# An antibody Fv against a bacterial glyoxalase-family protein

## The starting interface

The starting design is an antibody Fv whose heavy and light chain loops both rest against the target, a bacterial glyoxalase/bleomycin resistance protein/dioxygenase. All structures and binding effects here come from computation, with nothing measured.

Target: MIEPGKNIAIKVPLHKWEETVAYYRDRVGLKVTKELKNSIGFSFGNMTLWIDRVEQQSQVDIWLELFTDDPDKAIETLGSPVRDELEPLDDVNGHWTSDPAGVILLVRNE

Starting design: VH: EVQLVESGGGLVQPGGSLRLSCAASEFDVDEKLMSWVRQAPGKGLEWVSVISKKEDIKYADSVKGRFTISRDSSKNTLYLQMNSLRAEDTAVYYCARLSPKKGFDYWGQGTLVTVSS VL: DIQMTQPPSPLFASVGDRVTITCRASQSIRKTLAWYQQKPGKAPKLLIYKASNLNSGVPSRFSGSGSETEFTLTISSLQPDDFATYYCQQTFKSPYTFGQGTKVEIK

Folding the sequences together gives this model.
């Protein structure tokens, strides 16, 4: 069974990060719920919207989270390529993958 | 090499509070799943709490509402704030790094908490 | 919660014996099972992960097998250093539960 996760992440290049955080905090007025070294989490309905600072990207990407109790089986069901080269998963039991439009998905157990 | 060093254990009365610390070396504590595991004298291992990279936090039912896991990235240190302590909280408390696909690959040597009048 | 069940302690054995310790999960955990060794006064040590993979530095006399709900740790020829307590643990889903432990004692 594959279910929606709790997190959406916007991966932002280093030079745009502070201004993007300020945009959501000050102009949109979203509530900051978590402040991490390289990420700011905002309340976003029943989800968290993360603005993540990344050095390796020159473009903005959106990454979505899906929950499953069996990530390997979920990848088979989705029929999409494993993309674990994108980011280390040392702290997550899961896989990176892409939907047909190229949107990055994290498919994880909790 | 990866090292985890716990401190802050001691003798405390029931209803009291204590804060445990776990200093990490050779990795950033805010980039890994970090956990507390305890072991009452002569008993088995009991998972207590975990904090993830994105600060998703989970607790064992036996400590919910009384214990708080946290970390300080500037000091590279994991914490466990223990409030409303009970005799059954008496245990050696281990700090451990969790790899979900692998398990608890690194452990500290533990710090003893004794809750007794 | 996923319950992990190990055989009653202690398990008595002699040096040179083949020792088998079982672990049962209350529901499928695929292969997401770890085995730990613990000696008195020491922290646990990871032996086996993903049911069958030997952790770095662990002697080859240790092996693991199983999947889903039934798992086994085997010590092919027990050495004096192997008298200890062994725990299984699932890391499939929180709470990350341990078995109650199986102590291997000298016969």
């Amino acid at each position: 069974m594959i279910e929606p996760g709790k997190n959406i992440a916007i991966k932002v290049p280093l030079h745009k990060w502070e201004e993007t955080v300020a945009y959501y905090r000050d102009r949109v007025g979203l509530k900051v719920t978590k402040e991490l070294k390289n990420s700011i989490g905002f309340s976003f309905g029943n989800m968290t919207l993360w603005i993540d600072r990344v050095e390796q990207q020159s473009q903005v990407d959106i990454w979505l989270e899906l929950f499953t109790d069996d990530p390997d089986k979920a990848i088979e069901t989705l029929g999409s390529p494993v993309r674990d080269e994108l980011e280390p998963l040392d702290d997550v039991n899961g896989h990176w993958t892409s939907d047909p439009a190229g949107v990055i998905l994290l498919v994880r157990n909790e | 090499e990866v090292q985890l060093v716990e401190s802050g254990g001691g003798l405390v009365q029931p209803g009291g509070s204590l804060r445990l610390s776990c200093a990490a070396s050779e990795f950033d504590v805010d980039e890994k799943l970090m956990s507390w595991v305890r072991q009452a004298p002569g008993k088995g291992l009991e998972w207590v709490s975990v904090i993830s990279k994105k600060e998703d936090i989970k607790y064992a039912d036996s400590v919910k509402g009384r214990f708080t896991i946290s970390r300080d990235s500037s000091k590279n240190t994991l914490y466990l704030q223990m409030n409303s302590l009970r005799a059954e909280d008496t245990a050696v408390y281990y700090c451990a790094r969790l790899s979900p696909k692998k398990g608890f690959d690194y452990w500290g040597q533990g710090t003893l908490v004794t809750v007794s009048s | 919660d996923i319950q992990m069940t190990q055989p009653p302690s202690p398990l008595f054995a002699s040096v040179g014996d083949r020792v088998t310790i079982t672990c049962r999960a209350s529901q499928s955990i695929r292969k997401t099972l770890a085995w730990y060794q613990q000696k008195p006064g020491k922290a646990p040590k990871l032996l086996i992960y993903k049911a069958s993979n030997l952790n770095s530095g662990v002697p080859s006399r240790f092996s693991g097998s199983g999947s889903e709900t039934e798992f086994t740790l085997t010590i092919s020829s027990l050495q004096p250093d192997d008298f200890a307590t062994y725990y299984c643990q699932q890391t499939f889903k929180s709470p990350y539960t341990f078995g109650q432990g199986t102590k291997v004692e000298i016969k």

The prefixes H: and L: mark the binder's heavy and light chains, and residues without a prefix belong to the target. Numbering runs sequentially along each chain, without an antibody scheme.

In CDR-H1, H:Asp28 and H:Lys32 form salt bridges with Lys37 and Asp90, and H:Leu33 leans on Asp91. In CDR-H2, H:Lys54 and H:Glu55 lie against the target's strands, while H:Lys58 pairs with Glu110. CDR-H3 covers the loop from Asp91 to Asn93, and the light chain meets Asp69, Asp70, Asn109 and Glu110. This design is the first running best, and each mutant is built on and compared with the running best of the moment.

## Across the heavy and light chain loops

Could you tell me whether H:D30N + L:R30Y + L:F92Y improves affinity? No, predicted affinity drops. Beforehand, H:Asp30 grazes Lys37, L:Arg30 in CDR-L1 forms a salt bridge with Asp70, and L:Phe92 in CDR-L3 lies against Asp69 while hydrogen bonding to Asn109 through its backbone. The mutant cannot be placed reliably, so its contacts are unknown. Lost charge pairing may matter, but the mutations cannot be judged separately.

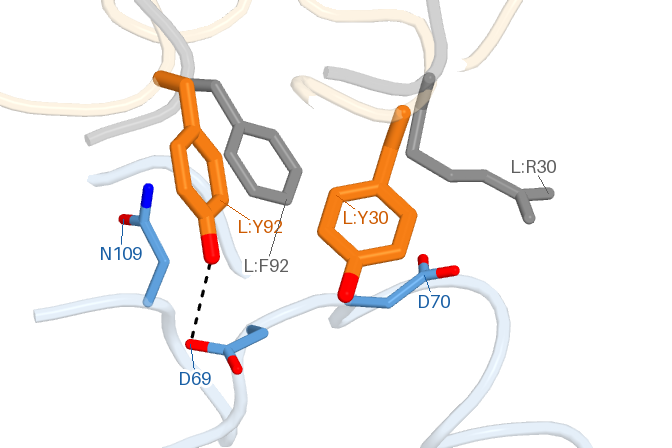
L:F92Y and L:R30Y near Asp69, Asp70 and Asn109, with old side chains in gray, new ones in orange and target residues in blue. Throughout, dashed lines are the polar contacts of just the one model drawn; a bond that most other predictions lack is treated as absent in the text.

H:D30Q + H:L33H + L:S94Y: keep or toss, binding-wise? Toss; predicted binding worsens greatly, and the pose becomes uncertain. Histidine replaces the leucine against Asp91, and tyrosine replaces a small serine that hydrogen bonds to Glu110. Either ring could crowd its site, and H:Asp30 loses its charge too, so the cause remains open.

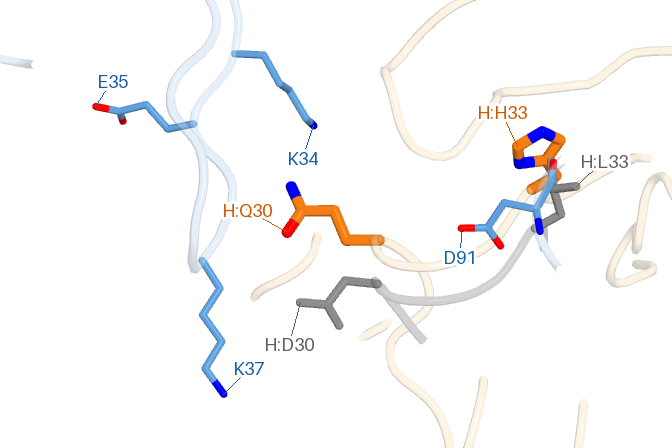
H:L33H and H:D30Q with Lys34, Glu35, Lys37 and Asp91.

How does H:E31Q + H:K54M + H:K58E change affinity? It probably lowers it sharply, and no dependable pose emerges. H:Glu31 only brushes Asn38, but H:Lys54 forms a salt bridge with Asp52, hydrogen bonds to Ser39 and lies against Trp50. Methionine cannot make those polar contacts, and glutamate at H:58 would face the like-charged Glu110. Both are plausible costs, though neither is isolated.

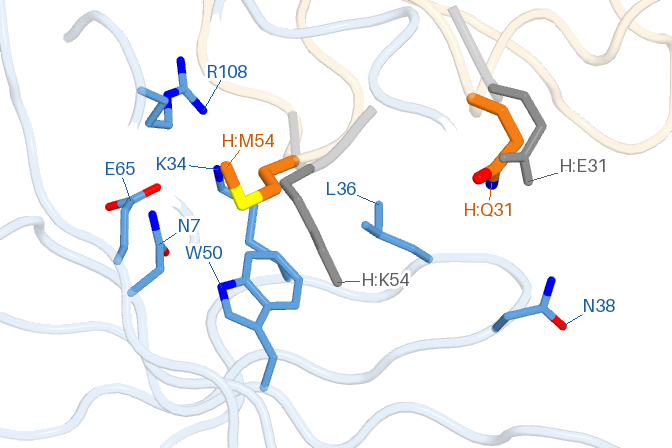
H:K54M and H:E31Q amid target residues including Lys34, Leu36, Asn38 and Trp50.

## Heavy chain residues near Asp90 and Asp91

After H:S99D, how well does the binder bind? Probably about as well as before. The CDR-H3 serine just reaches Asp90, and the aspartate makes no lasting contact. Elsewhere, the H:Lys58 salt bridge and the L:Ser94 backbone hydrogen bond to Glu110 disappear, as does the bond from H:Lys101 to the Gly94 backbone, which suggests these are individually dispensable. The running best keeps its serine.

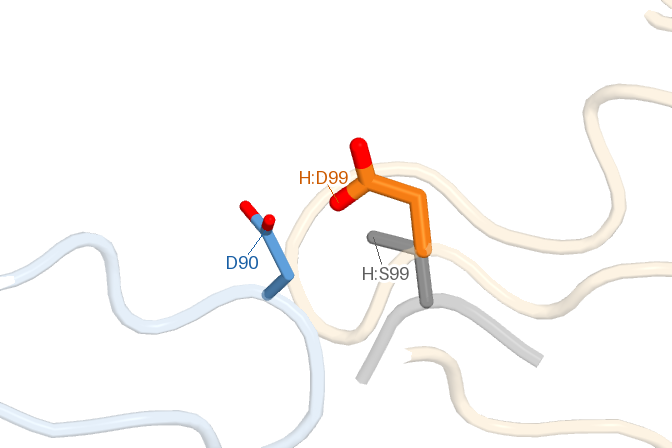
H:S99D beside Asp90.

Does H:D30E + H:L33V + H:S99P improve affinity? No, computed affinity falls, and the binder's placement is unclear. Glutamate preserves the charge near Lys37, but valine has less reach toward Asp91 than leucine, and proline constrains the CDR-H3 backbone near Asp90. Mutations that look conservative, like the first two, do not guarantee a tolerant combination.

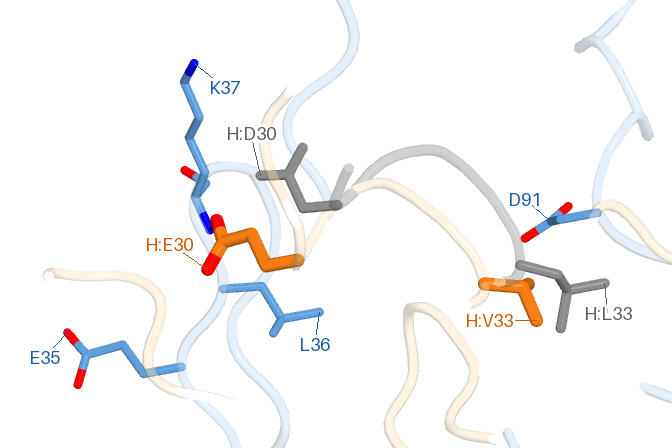
H:D30E and H:L33V with Glu35, Leu36, Lys37 and Asp91.

Is H:K53H one to keep or toss? Toss; modelled binding is far weaker, with no trustworthy pose. This CDR-H2 lysine only skims Leu36, Glu87 and Asp91, so its contacts hardly explain so large a loss. Histidine's ring may fit poorly here or disturb the loop.

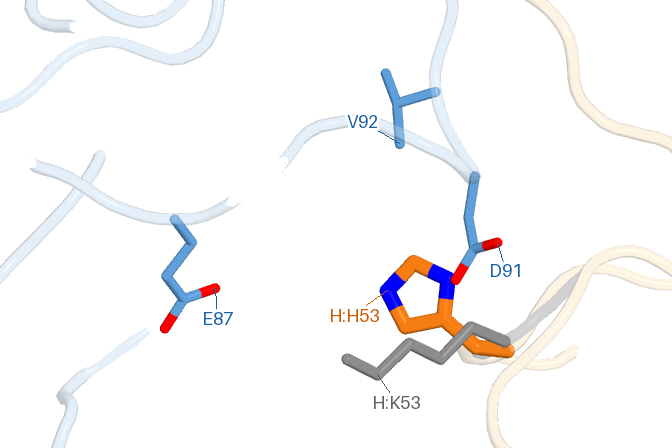
H:K53H near Glu87, Asp91 and Val92.

What does H:S99K do to affinity? It probably lowers it. A lysine near Asp90 looks like a ready salt bridge, yet the serine's light contact gives way to an unresolved pose. Since the shorter aspartate is tolerated, size may matter more than charge at this position.

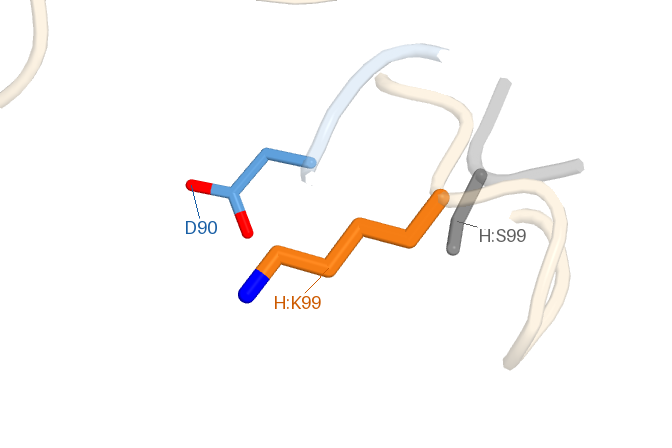
H:S99K beside Asp90.

## The light chain at Asp70 and Glu110

With L:R30L + L:S94A + L:Y96K, how well does the binder bind? Probably about as well as before. Leucine still rests against Asp70 but cannot form the arginine's salt bridge. Alanine and lysine lose the hydrogen bonds that L:Ser94 and L:Tyr96 make to Glu110. Meanwhile H:Lys32 settles closer against Asp90, and H:Lys101 lets go of Gly94. The contacts do not explain why these losses cost so little, and the mutations are not carried forward.

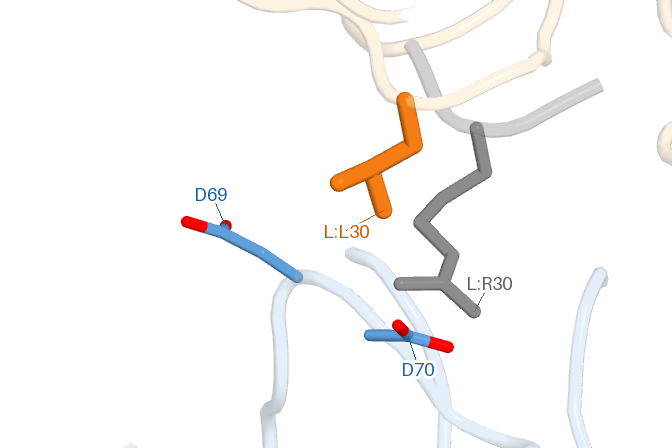
L:R30L beside Asp69 and Asp70.

## CDR-H1 and CDR-H3

Can you say whether H:L33N improves affinity? No, predicted affinity declines, and the pose is in doubt. Asparagine is close to leucine in size and could in principle hydrogen bond to Asp91. The result suggests that leucine's nonpolar bulk is more useful, even beside an acidic residue, in keeping with the weaker histidine and valine mutants.

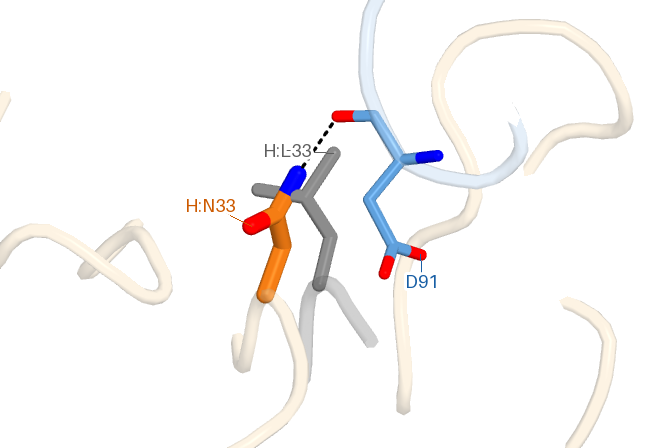
H:L33N beside Asp91.

Keep or toss H:P100H? Toss; binding is expected to worsen. The proline nestles against Asp91, Val92 and Asn93, whereas the histidine mutant finds no convincing placement. A larger, polar ring may be too much for this close fit against the target's loop.

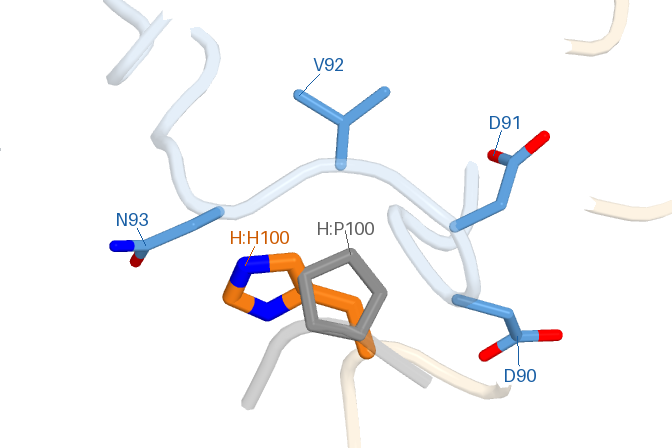
H:P100H with Asp90, Asp91, Val92 and Asn93.

How does H:D105K change affinity? It probably raises it, and this mutant becomes the running best. Neither residue at this CDR-H3 position holds a contact with the target, so direct interactions cannot explain the gain. Reversing the charge may suit the largely acidic binding site from a distance, or it may alter how the loop sits.

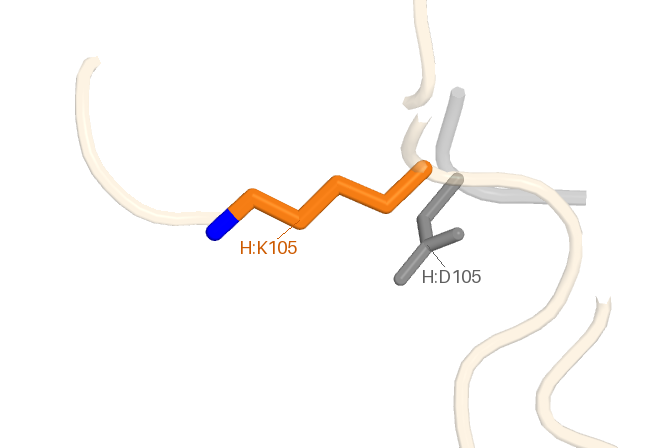
H:D105K, with no target residue close enough to be drawn.

## CDR-L3 and the target's C-terminal end

After L:Y96K, how well does the binder bind? Probably far less well than before. Tyrosine hydrogen bonds to Glu110, and although lysine could offer a salt bridge, no firm pose results. The same mutation was tolerated alongside L:R30L + L:S94A, before H:D105K was added. Its cost therefore seems to depend on the surrounding sequence, and the lost hydrogen bond is not a full explanation.

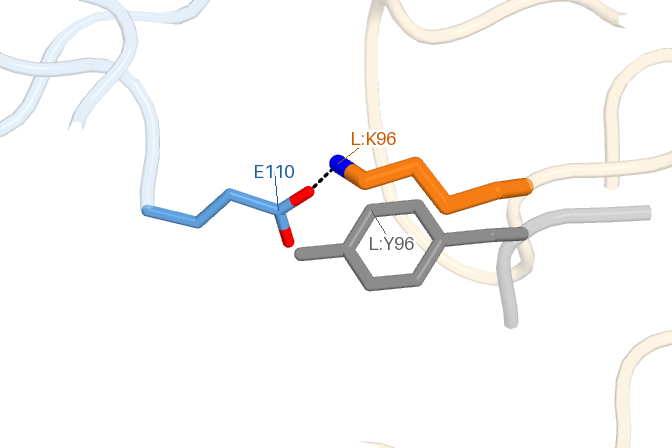
L:Y96K beside Glu110.

Would L:F92A improve affinity? No, predicted affinity drops steeply. The backbone hydrogen bond to Asn109 survives with alanine, so that contact does not account for the loss. The phenyl ring may support the shape of CDR-L3 or fill space at the interface.

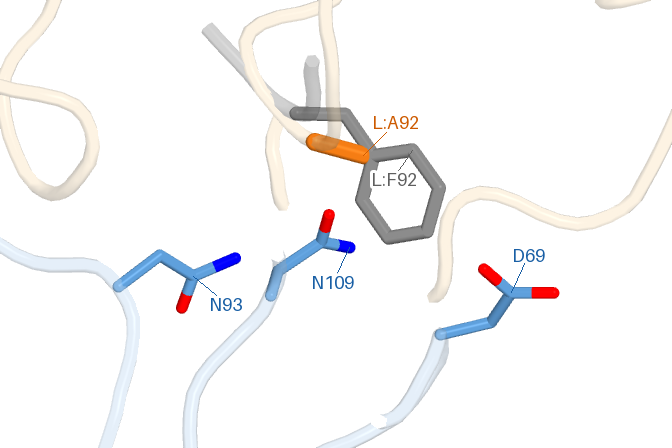
L:F92A with Asp69, Asn93 and Asn109.

H:L33V + H:D56Q + L:F92K: keep or toss? Toss; computed binding is much worse, and the complex cannot be modelled with confidence. H:Asp56 has no persistent target contact to lose. The other mutations shorten the leucine against Asp91 and remove the ring beside Asn109. Both positions have proved sensitive alone, but the blame here cannot be divided.

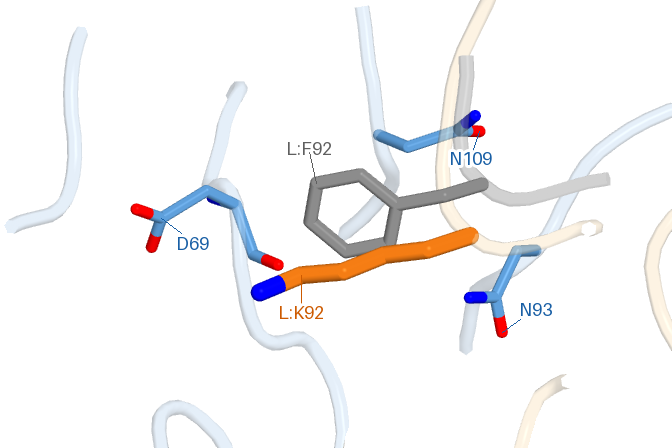
L:F92K with Asp69, Asn93 and Asn109.

## CDR-H2 and CDR-H3 on the strands and the Asp90 loop

How does H:K54Y change affinity? It probably raises it greatly, making this the new running best. Lysine lies against Trp50, hydrogen bonds to Ser39 and forms a salt bridge with Asp52. Tyrosine gives up the Ser39 bond and the charge, but contacts both Trp50 and Trp63 while hydrogen bonding to Asp52. An aromatic ring with a polar tip seems to suit this mixed surface, and methionine, tried earlier, offers neither feature. CDR-H3 also gains contacts: H:Ser99 and H:Lys102 press against Asp90, and H:Lys101 pairs with Asp84.

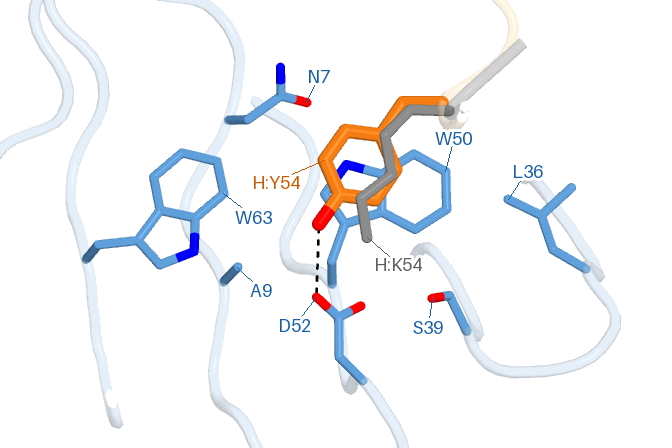
H:K54Y among Asn7, Ala9, Leu36, Ser39, Trp50, Asp52 and Trp63.

After H:P100V, how well does the binder bind? Probably about as well as before. Valine, compact and nonpolar like proline, keeps the contacts with Asp91, Val92 and Asn93. It also has the backbone NH that proline lacks, and it and H:Lys101 now form backbone-to-backbone hydrogen bonds with Asp90. L:Thr91 gains a backbone bond to Asn93. However, H:Lys101 releases Asp84 and Gly94, and H:Lys102 leaves Asp90. The gains and losses appear to cancel, and the running best is unchanged.

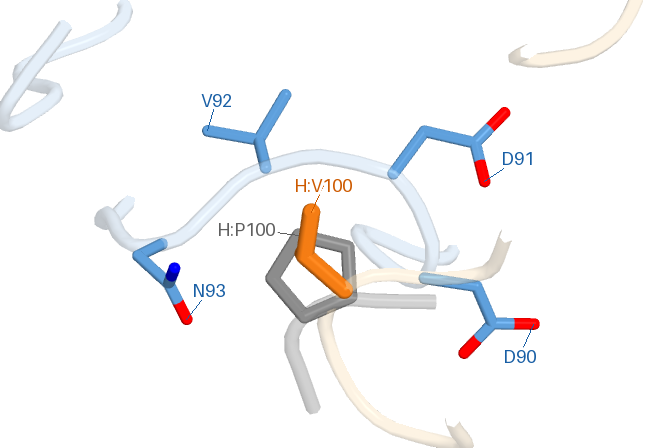
H:P100V with Asp90, Asp91, Val92 and Asn93.

Could you tell me whether H:K53P + H:P100V + L:R30K improves affinity? Yes, predicted affinity improves, and all three mutations are carried forward. Proline at H:53 retains only a slight touch on Leu36, losing lysine's faint contacts with Ser39 and Asp52, while the neighbouring H:Tyr54 now reaches Asn7. Valine again bonds to the Asp90 backbone, and L:Lys30 preserves arginine's salt bridges with Asp70 and Asp72. L:Thr91 again bonds to Asn93, while H:Ser99 lies less closely against Asp90 and H:Lys101 releases Asp84 and Gly94. Proline may steady CDR-H2 where histidine fits badly. Still, with valine neutral alone, the gain could come from either other mutation or from the combination.

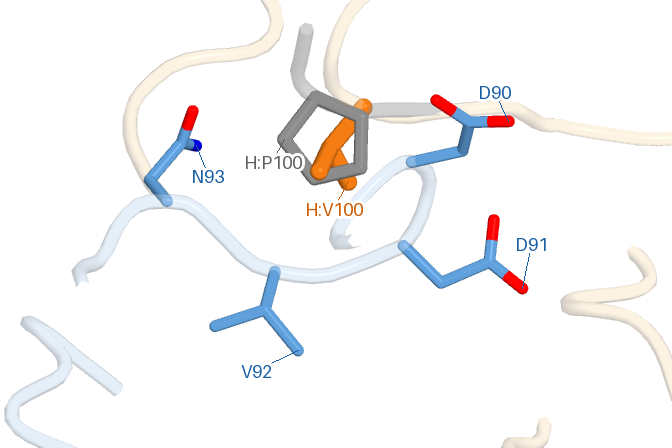
H:P100V, as part of the combined mutant, with Asp90, Asp91, Val92 and Asn93.

## What the target wants

The best design overall carries H:K53P + H:K54Y + H:P100V + H:D105K + L:R30K. It is predicted to bind far better than the start, with a confidently modelled interface.

Final design: VH: EVQLVESGGGLVQPGGSLRLSCAASEFDVDEKLMSWVRQAPGKGLEWVSVISPYEDIKYADSVKGRFTISRDSSKNTLYLQMNSLRAEDTAVYYCARLSVKKGFKYWGQGTLVTVSS VL: DIQMTQPPSPLFASVGDRVTITCRASQSIKKTLAWYQQKPGKAPKLLIYKASNLNSGVPSRFSGSGSETEFTLTISSLQPDDFATYYCQQTFKSPYTFGQGTKVEIK

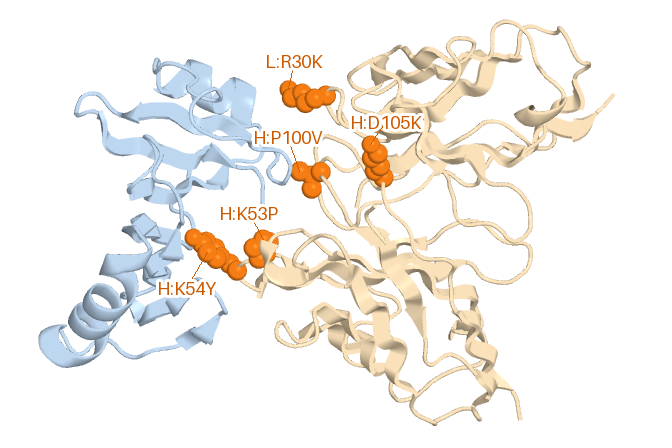
The whole final complex, with the target in pale blue, the binder in pale orange and the side chains that differ from the start as orange spheres.

The predictions most clearly favor tyrosine at H:54, with its ring against Trp50 and Trp63 and its hydroxyl available to Asp52. Along the loop from Asp90 to Asn93, they favor leucine at H:33, a small residue at H:99 and compact, nonpolar valine or proline at H:100. Proline is accommodated at H:53, and lysine is preferred to aspartate at H:105 despite making no direct contact.

On the light chain, they favor phenylalanine at L:92, with L:Ser94 and L:Tyr96 hydrogen bonding to Glu110. The final model also pairs L:Lys30 with Asp70 and Asp72, L:Lys93 with Asp69, and H:Asp28 with Lys37, though these salt bridges are not tested individually.

The predictions argue against histidine at H:53 or H:100, asparagine at H:33 and removal of the L:92 ring. They also warn against adding lysine merely because an acidic residue is near: on its own, it weakens modelled binding at both H:99 and L:96.